Shaping a minibinder against a Chloroflexota ATP-binding protein

The target, an ATP-binding protein from a Chloroflexota bacterium: MTSERPLLQRDVEYRPAVPASLEAIHSELDQFCTLVSSELKASVTERWKLEFFTACSEICANIIQHAFTGSHQQGTMLLHLSLYGDRIEVEITDDGVLFDEQPGATDPASGPDAGIPESGRGLQVARALMDTVRYRRSEESKNQWLLVKKLP

The starting design, a 79-residue minibinder: MWFEIEKENLEKKSLEQLKNFHEAFSIQFKYFFDLYKHYGDSESGEVLKKAYKYYEKKVEKVKKQIEKEEEKEEEEEEQ

Folding the sequences together gives this model.
């Protein structure tokens, strides 16, 4: 599928993905926003950038919290950042404990109404600040997250 | 924009998980608090203020749960 080329793209790996990695993640997100501002020469506002930071950081923090859950395994997190003409897309992949979104068949029809996801992972901040937050299991049984934030 | 405070079921977490949560939430709190100190009560700072207060509350809740778990371990060792 080659429907669109990104204007900017960055790929970063955190191995192991530990709480201290959040400092590096913060630095990377800041650098990417600087590149976005330079590339667009336009007017992403400071508020828009901070919303982007906060949402991405929230997801990364949740992932890292689950990568070390009393096991000897160390987790890896991949961060893929792409700027398109009308939006930023962030794809995050981790090989930690699967985010078991309650029943994929969660049947919205039988489903809950409003509430907070059964996982209880606290992703409402990211969902409030992004246009899209989606999760799936990859073919390799890894967690994959897609975040989309439209440009102003 | 506002953050909804989500309740974690901390009582079901192991002490190691709780310490991991505490470290991650503390790093998030410090990051957003430092940014808020830079932007202040500006329009841009509102997002940061809500973020650091959210993480401040998460840090406090996790720390209290850690203290409870450590007290239980001390009592069990004395018995």
């Amino acid at each position: 599928m080659t429907s669109e080329r990104p204007l900017l793209q960055r790929d970063v790996e955190y191995r192991p993905a530990v709480p201290a990695s959040l400092e590096a993640i913060h630095s990377e997100l800041d650098q990417f926003c600087t590149l976005v501002s330079s590339e667009l020469k336009a007017s992403v506002t400071e508020r828009w950038k901070l919303e982007f930071f906060t949402a991405c950081s929230e997801i990364c923090a949740n992932i890292i919290q689950h990568a070390f859950t009393g096991s000897h395994q160390q987790g890896t997190m991949l961060l893929h950042l792409s700027l398109y003409g009308d939006r930023i897309e962030v794809e995050i992949t981790d090989d930690g404990v699967l985010f078991d979104e309650q029943p994929g068949a969660t049947d919205p029809a039988s489903g809950p109404d409003a509430g907070i996801p059964e996982s209880g992972r606290g992703l409402q901040v990211a969902r409030a600040l992004m246009d899209t937050v989606r999760y799936r299991r990859s073919e390799e049984s890894k967690n994959q997250w897609l975040l989309v934030k439209k440009l102003p | 924009m506002w953050f909804e405070i989500e309740k974690e079921n901390l009582e079901k977490k192991s002490l190691e998980q709780l310490k991991n949560f505490h470290e991650a939430f503390s790093i998030q709190f410090k990051y957003f608090f430092d940014l808020y100190k830079h932007y202040g009560d500006s329009e841009s700072g509102e997002v940061l203020k809500k973020a650091y207060k959210y993480y401040e509350k998460k840090v406090e809740k996790v720390k209290k749960q850690i203290e409870k778990e450590e007290e239980k371990e001390e009592e069990e060792e004395e018995q």

The site is a largely helical face of the target, taking in P19 to H26 and E46 to F68. The binder's first helix lies across it, with F21 and F25 against target Q65, and Q28 hydrogen bonded to target H26 and S57. From the second helix, Y55 hydrogen bonds to target E58. All structures and effects on binding here are computed, and none has been tested by experiment. Each round alters the reference, the best design so far, and is compared with it.

Round one combines F3A, N20S, Y31N and Y39F, and the binder is predicted to end up binding worse. The variant has no reliable placement, so only the old contacts can guide us. Binder Y31 rests on target H26, which a small asparagine would cover poorly, and Y39 hydrogen bonds to target E46, which phenylalanine cannot do. Either loss could matter, though F3 and N20, with little or no contact, cannot be cleared.

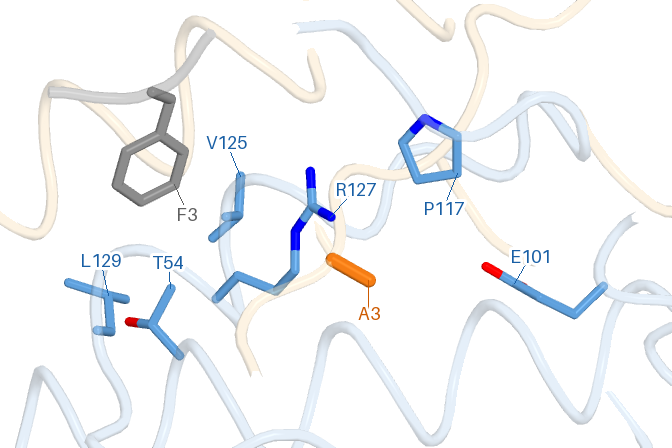
F3A overlaid on the earlier pose with target E101, P117 and R127, the old side chain gray, the new one orange and target residues blue. Here and below, any dashes link polar atoms that lie close in one sampled model; the text follows the consensus of the predictions, so the two can differ.

Round two brings E23R, A24R, I27H and S44Y. This variant looks like a worse binder than the reference in the modelling, and it too finds no dependable pose. Binder A24 sits against target P19 and Q65, where a long, charged arginine may be hard to accommodate, but the other replacements could equally be responsible.

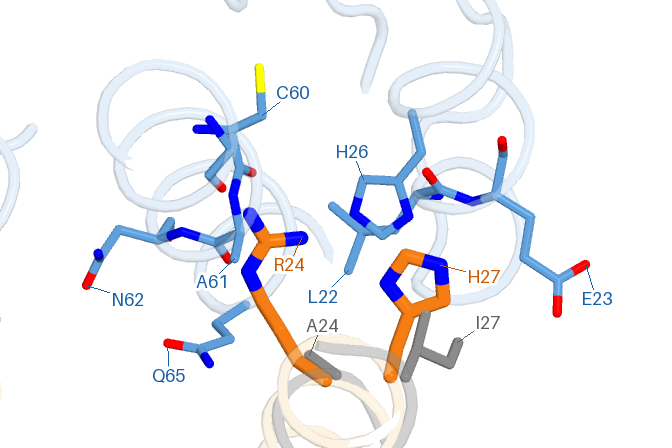
A24R and I27H overlaid on the earlier pose, with target L22, E23, H26 and Q65.

With F21A, Y31Q and Y39H in round three, predicted binding underperforms the reference. No convincing complex emerges. The binder gives up the rings that lay on target Q65 and H26, and the tyrosine that reached target E46 becomes a shorter histidine. Stripping so much aromatic surface at once is a plausible cause.

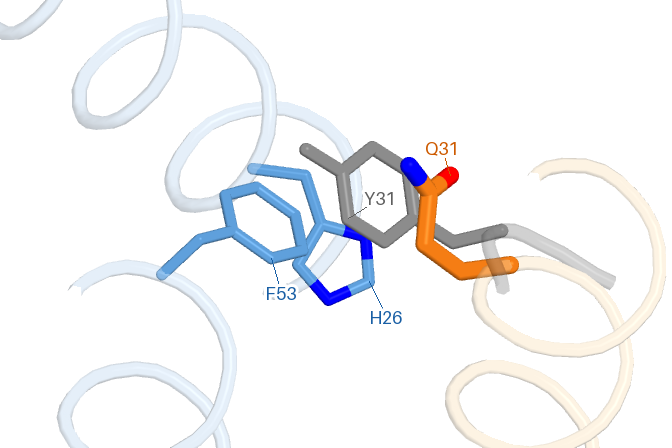
Y31Q with target H26 and F53.

As for S42N, A51M and Y54R in round four, the binder is expected to bind better. Where A51 only grazes target T54, methionine packs against target T54, E58 and V125, its flexible, nonpolar chain apparently filling an empty space. Binder R54 merely brushes the region around target E118 and R121, and N42 makes no lasting contact. The pose shifts, and binder E43 loses a backbone hydrogen bond to target R47. Methionine is the likeliest contributor, though it is not tested alone. All three replacements pass into the new reference.

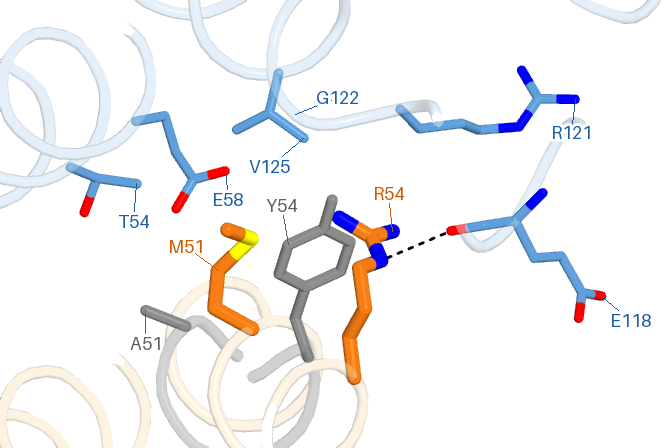
Y54R and A51M with target T54, E58, E118, R121 and V125.

The E43N and Y55H variant of round five looks like a worse binder by prediction. Binder E43 forms a salt bridge with target R47, which neutral asparagine hardly reaches. Histidine at binder position 55 keeps the hydrogen bond to target E58 but loses the tyrosine's packing. Both contacts are thinned as the pose moves, and the cost cannot be divided between them.

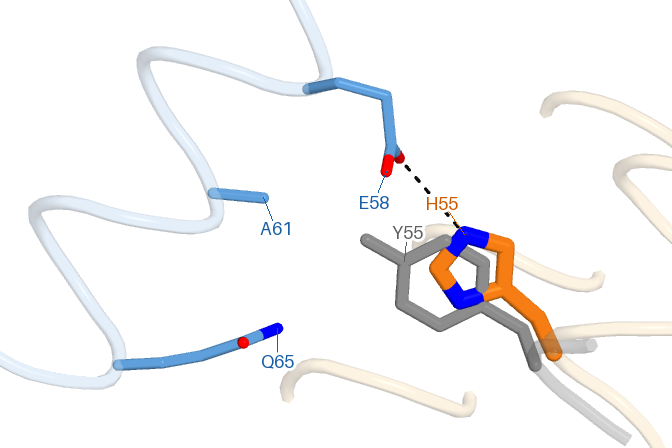
Y55H with target E58, A61 and Q65.

Round six makes F3I alone, and computed binding falls far below the reference. In the current reference, binder F3 packs against target F99. With isoleucine, the whole binder has no trustworthy pose. Both side chains are hydrophobic, so I infer that the size or flatness of the ring matters, whether to the target or to the binder's own structure.

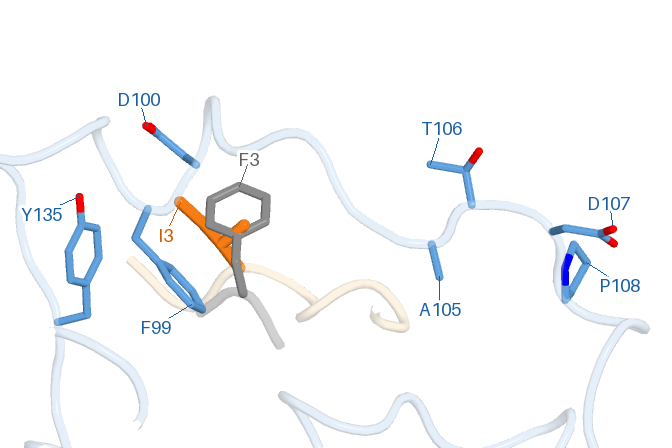
F3I with target F99, D100, D107 and Y135.

With M1S in round seven, the binder is predicted to bind better. The methionine only skims target Y135, and serine has no stable partner. As the pose adjusts, binder E43 gains packing on target R47, while W2 leaves target L123 and W145. These contacts do not clearly explain the gain, but S1 is carried forward.

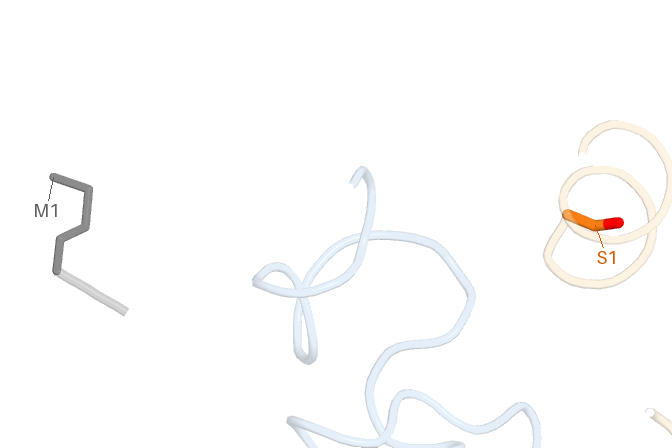
M1S, with the old binder overlaid on the new pose and no target residue close enough to draw.

Round eight combines I27L, Q28M, L35Y and E43S, and the variant looks like a far worse binder in the models. It cannot be placed with any confidence. Binder Q28 hydrogen bonds to target H26, S57 and E58 while packing on target L22 and A61. Methionine has similar length but lacks the amide that supports this network. That is my first suspect, although the salt bridge to target R47 also goes, and the side chains lying on target E23 and L50 change shape.

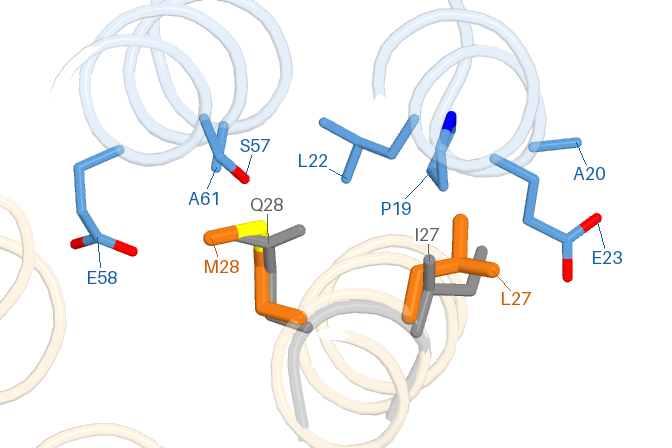
Q28M and I27L overlaid on the earlier pose, with target L22, E23, S57, E58 and A61.

With W2F and V47M in round nine, modelled binding outperforms the reference. Binder V47 is at the edge of contact with target T54 and L129, whereas methionine packs on target L50, E51 and L129. The binder shifts, F2 does not keep the tryptophan's contact with target S119, and E43 loses its packing on target R47. Extra nonpolar reach from the second helix is the natural reading, though the replacements are not separated. Both are kept.

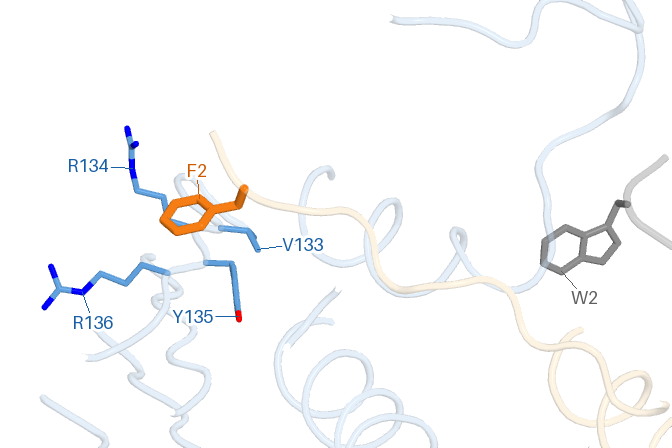
W2F, with the old binder overlaid on the new pose, near target V133, R134, Y135 and R136.

As for E4D, E6Q, F25A and Y31F in round ten, the binder is predicted to bind about as well as before. Binder F31 keeps the contact with target H26 and adds target F53, while A25 largely gives up target Q65, against which A24 now settles in a shifted pose. Binder positions 4 and 6 make no regular contact either way. A gain and a loss may be cancelling, and the reference stays unchanged.

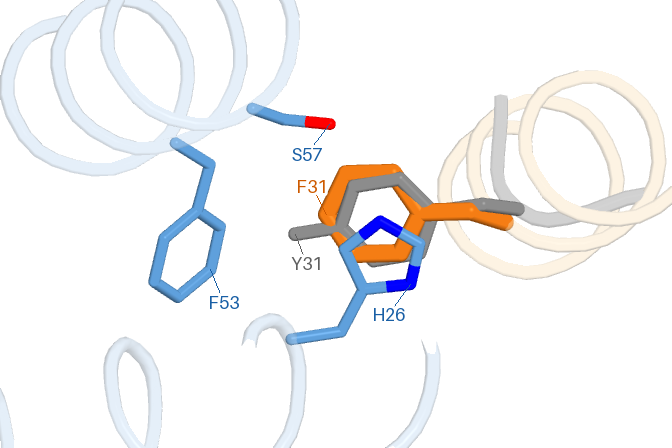
Y31F with target H26, F53 and S57.

Round eleven pairs F3L with Y31S, and the variant looks like a far worse binder computationally. Serine scarcely reaches target H26, the binder moves, and its Q28 comes off target L22, although its F32 and L35 pick up target F53. This fits a preference for a ring at position 31. But leucine also removes the ring at binder position 3, a change that was costly alone in round six, even though F3 has no consistent target partner in this reference.

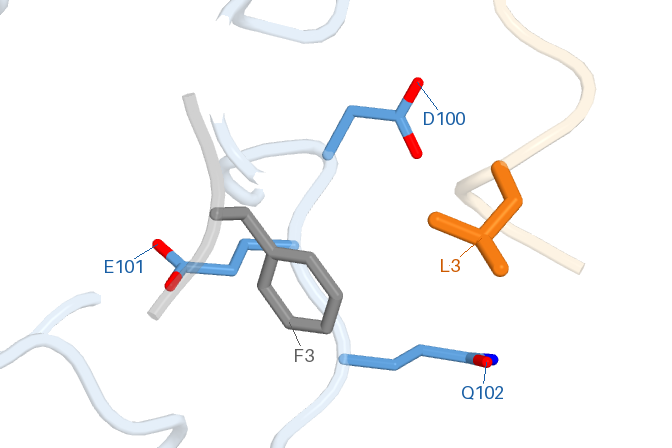
F3L, with the old binder overlaid on the new pose, near target D100, E101 and Q102.

With N20A, A24I, Y31F and S44L in round twelve, predicted binding surpasses the reference. Alanine at binder position 24 contacts only target P19, while isoleucine also reaches target L22, I64 and Q65. Binder L44 packs on target R47 and L50, which serine only grazed, and F31 again adds target F53. Binder position 20 trades target P19 for F68, and binder Q17 gains a hydrogen bond to the backbone of target T69. Moderately sized nonpolar side chains seem to suit 24 and 44, where arginine and tyrosine were part of round two's loss. No single replacement can take the credit, and all four are carried forward.

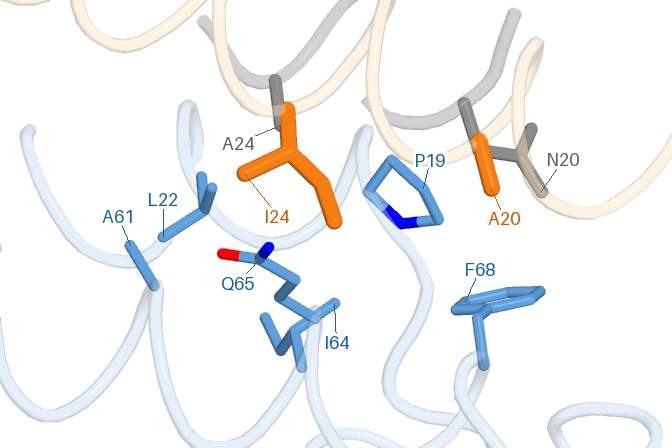
A24I and N20A with target P19, L22, I64, Q65 and F68.

With K13F in round thirteen, the binder is expected to bind worse. The phenylalanine packs on target T69, which lysine hardly met, but the pose changes. Binder Q17 loses its hydrogen bond to that residue's backbone, I24 leaves target I64, and E23 leaves target P19. The new packing, including binder F3 on target Q65 and T69, apparently does not repay what it displaces.

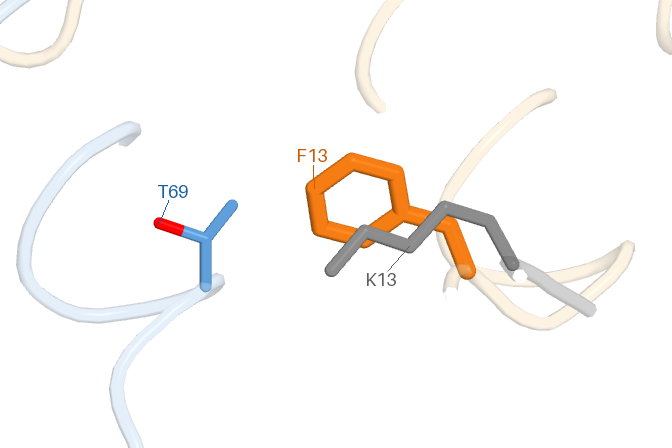
K13F, with the old binder overlaid on the new pose, beside target T69.

The L18I variant of round fourteen looks like a worse binder in the prediction. Neither side chain holds a contact with the target, so the effect is presumably indirect, perhaps because beta-branched isoleucine sits less well in the helix. In the shifted pose, binder Q17 loses its hydrogen bonds to the backbone of target F68 and T69, and binder E23 comes close to the like-charged target E23.

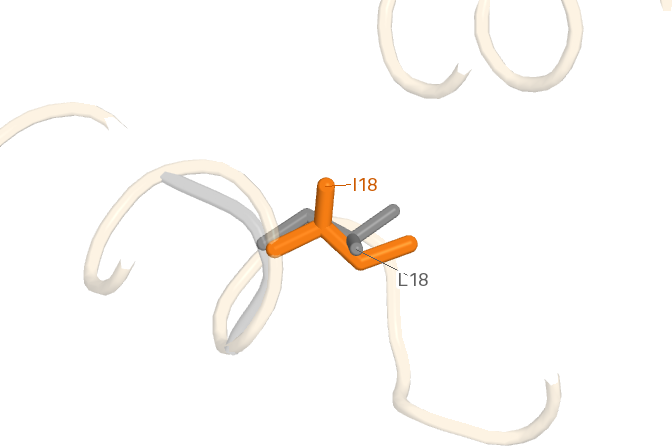
L18I, with the old binder overlaid on the new pose and no target residue close enough to draw.

With I27W in round fifteen, computed binding underperforms the reference. Binder I27 lies against target L22 and E23, while tryptophan keeps E23 but swaps L22 for H26. Again the binder's Q17 bonds are lost and the two E23 carboxylates approach each other. The bulky ring may push the helix out of its seat. Histidine and leucine here also came in losing variants, though never alone.

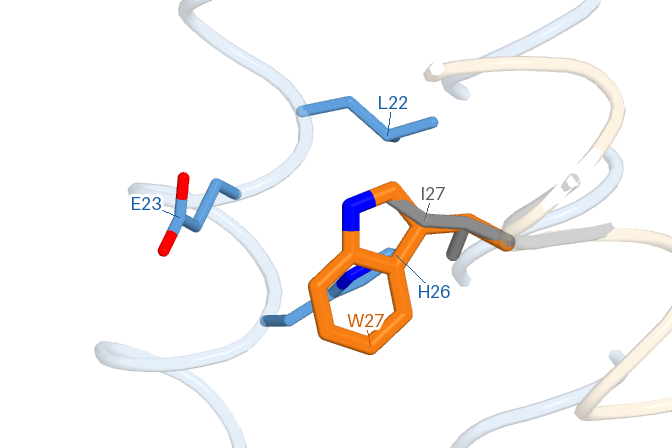
I27W, with the old binder overlaid on the new pose, beside target L22, E23 and H26.

As for F3H, E4G, A20R and E23A in round sixteen, the binder is predicted to bind far worse. Binder F3, now packed on target N62 and W145, gives way to a histidine that hydrogen bonds to target D107 instead. Binder R20 lies on target P19 rather than F68, and A23 lets go of target P19. As the pose moves, binder Q17 loses its backbone partners and Q28 its bond to target H26. Both the loop and the first helix are disturbed, so no one replacement can be blamed.

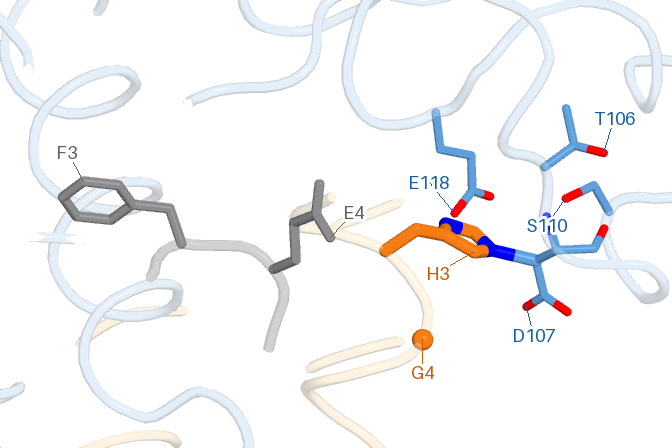
F3H and E4G, with the old binder overlaid on the new pose, near target T106, D107, S110 and E118.

The best design is that of round twelve, with a confidently modelled interface and predicted binding far better than the start. It carries M1S, W2F, N20A, A24I, Y31F, S42N, S44L, V47M, A51M and Y54R.

Its sequence: SFFEIEKENLEKKSLEQLKAFHEIFSIQFKFFFDLYKHYGDNELGEMLKKMYKRYEKKVEKVKKQIEKEEEKEEEEEEQ

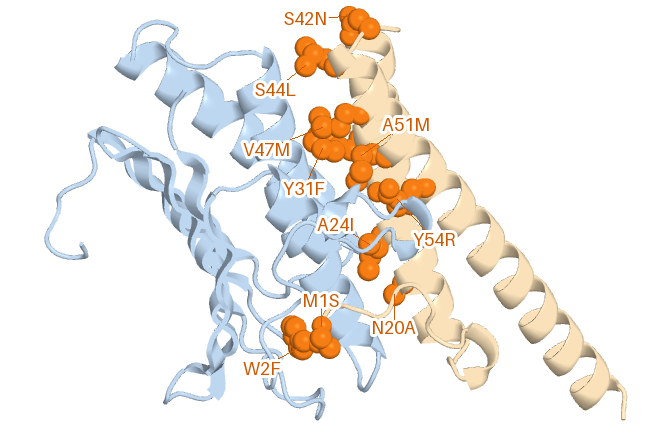
The final complex, with the target pale blue, the binder pale orange and side chains that differ from the start as orange spheres.

For this target, the predictions favor a few polar anchors set in close nonpolar packing. On the binder, the anchors are Q28 to target H26, S57 and E58, Q17 to the backbone of target F68 and T69, Y39 to target E46, E43 to target R47, and Y55 to target E58. The first helix does best with a small residue at 20, isoleucine at 24 and 27 around target L22, and phenylalanine at 31 against target H26 and F53. The second does best with leucine at 44 and methionines at 47 and 51, covering target L50, T54 and L129. Most of these preferences come from grouped replacements and are correspondingly tentative.

The models argue against giving up binder F3, whose partners vary but whose every replacement came in a losing variant. They also disfavor nonaromatic polar residues at 31, arginine at 20 or 24, tryptophan at 27, and changes such as K13F and L18I that unseat Q17. A new contact seems worth having mainly when the existing anchors survive it.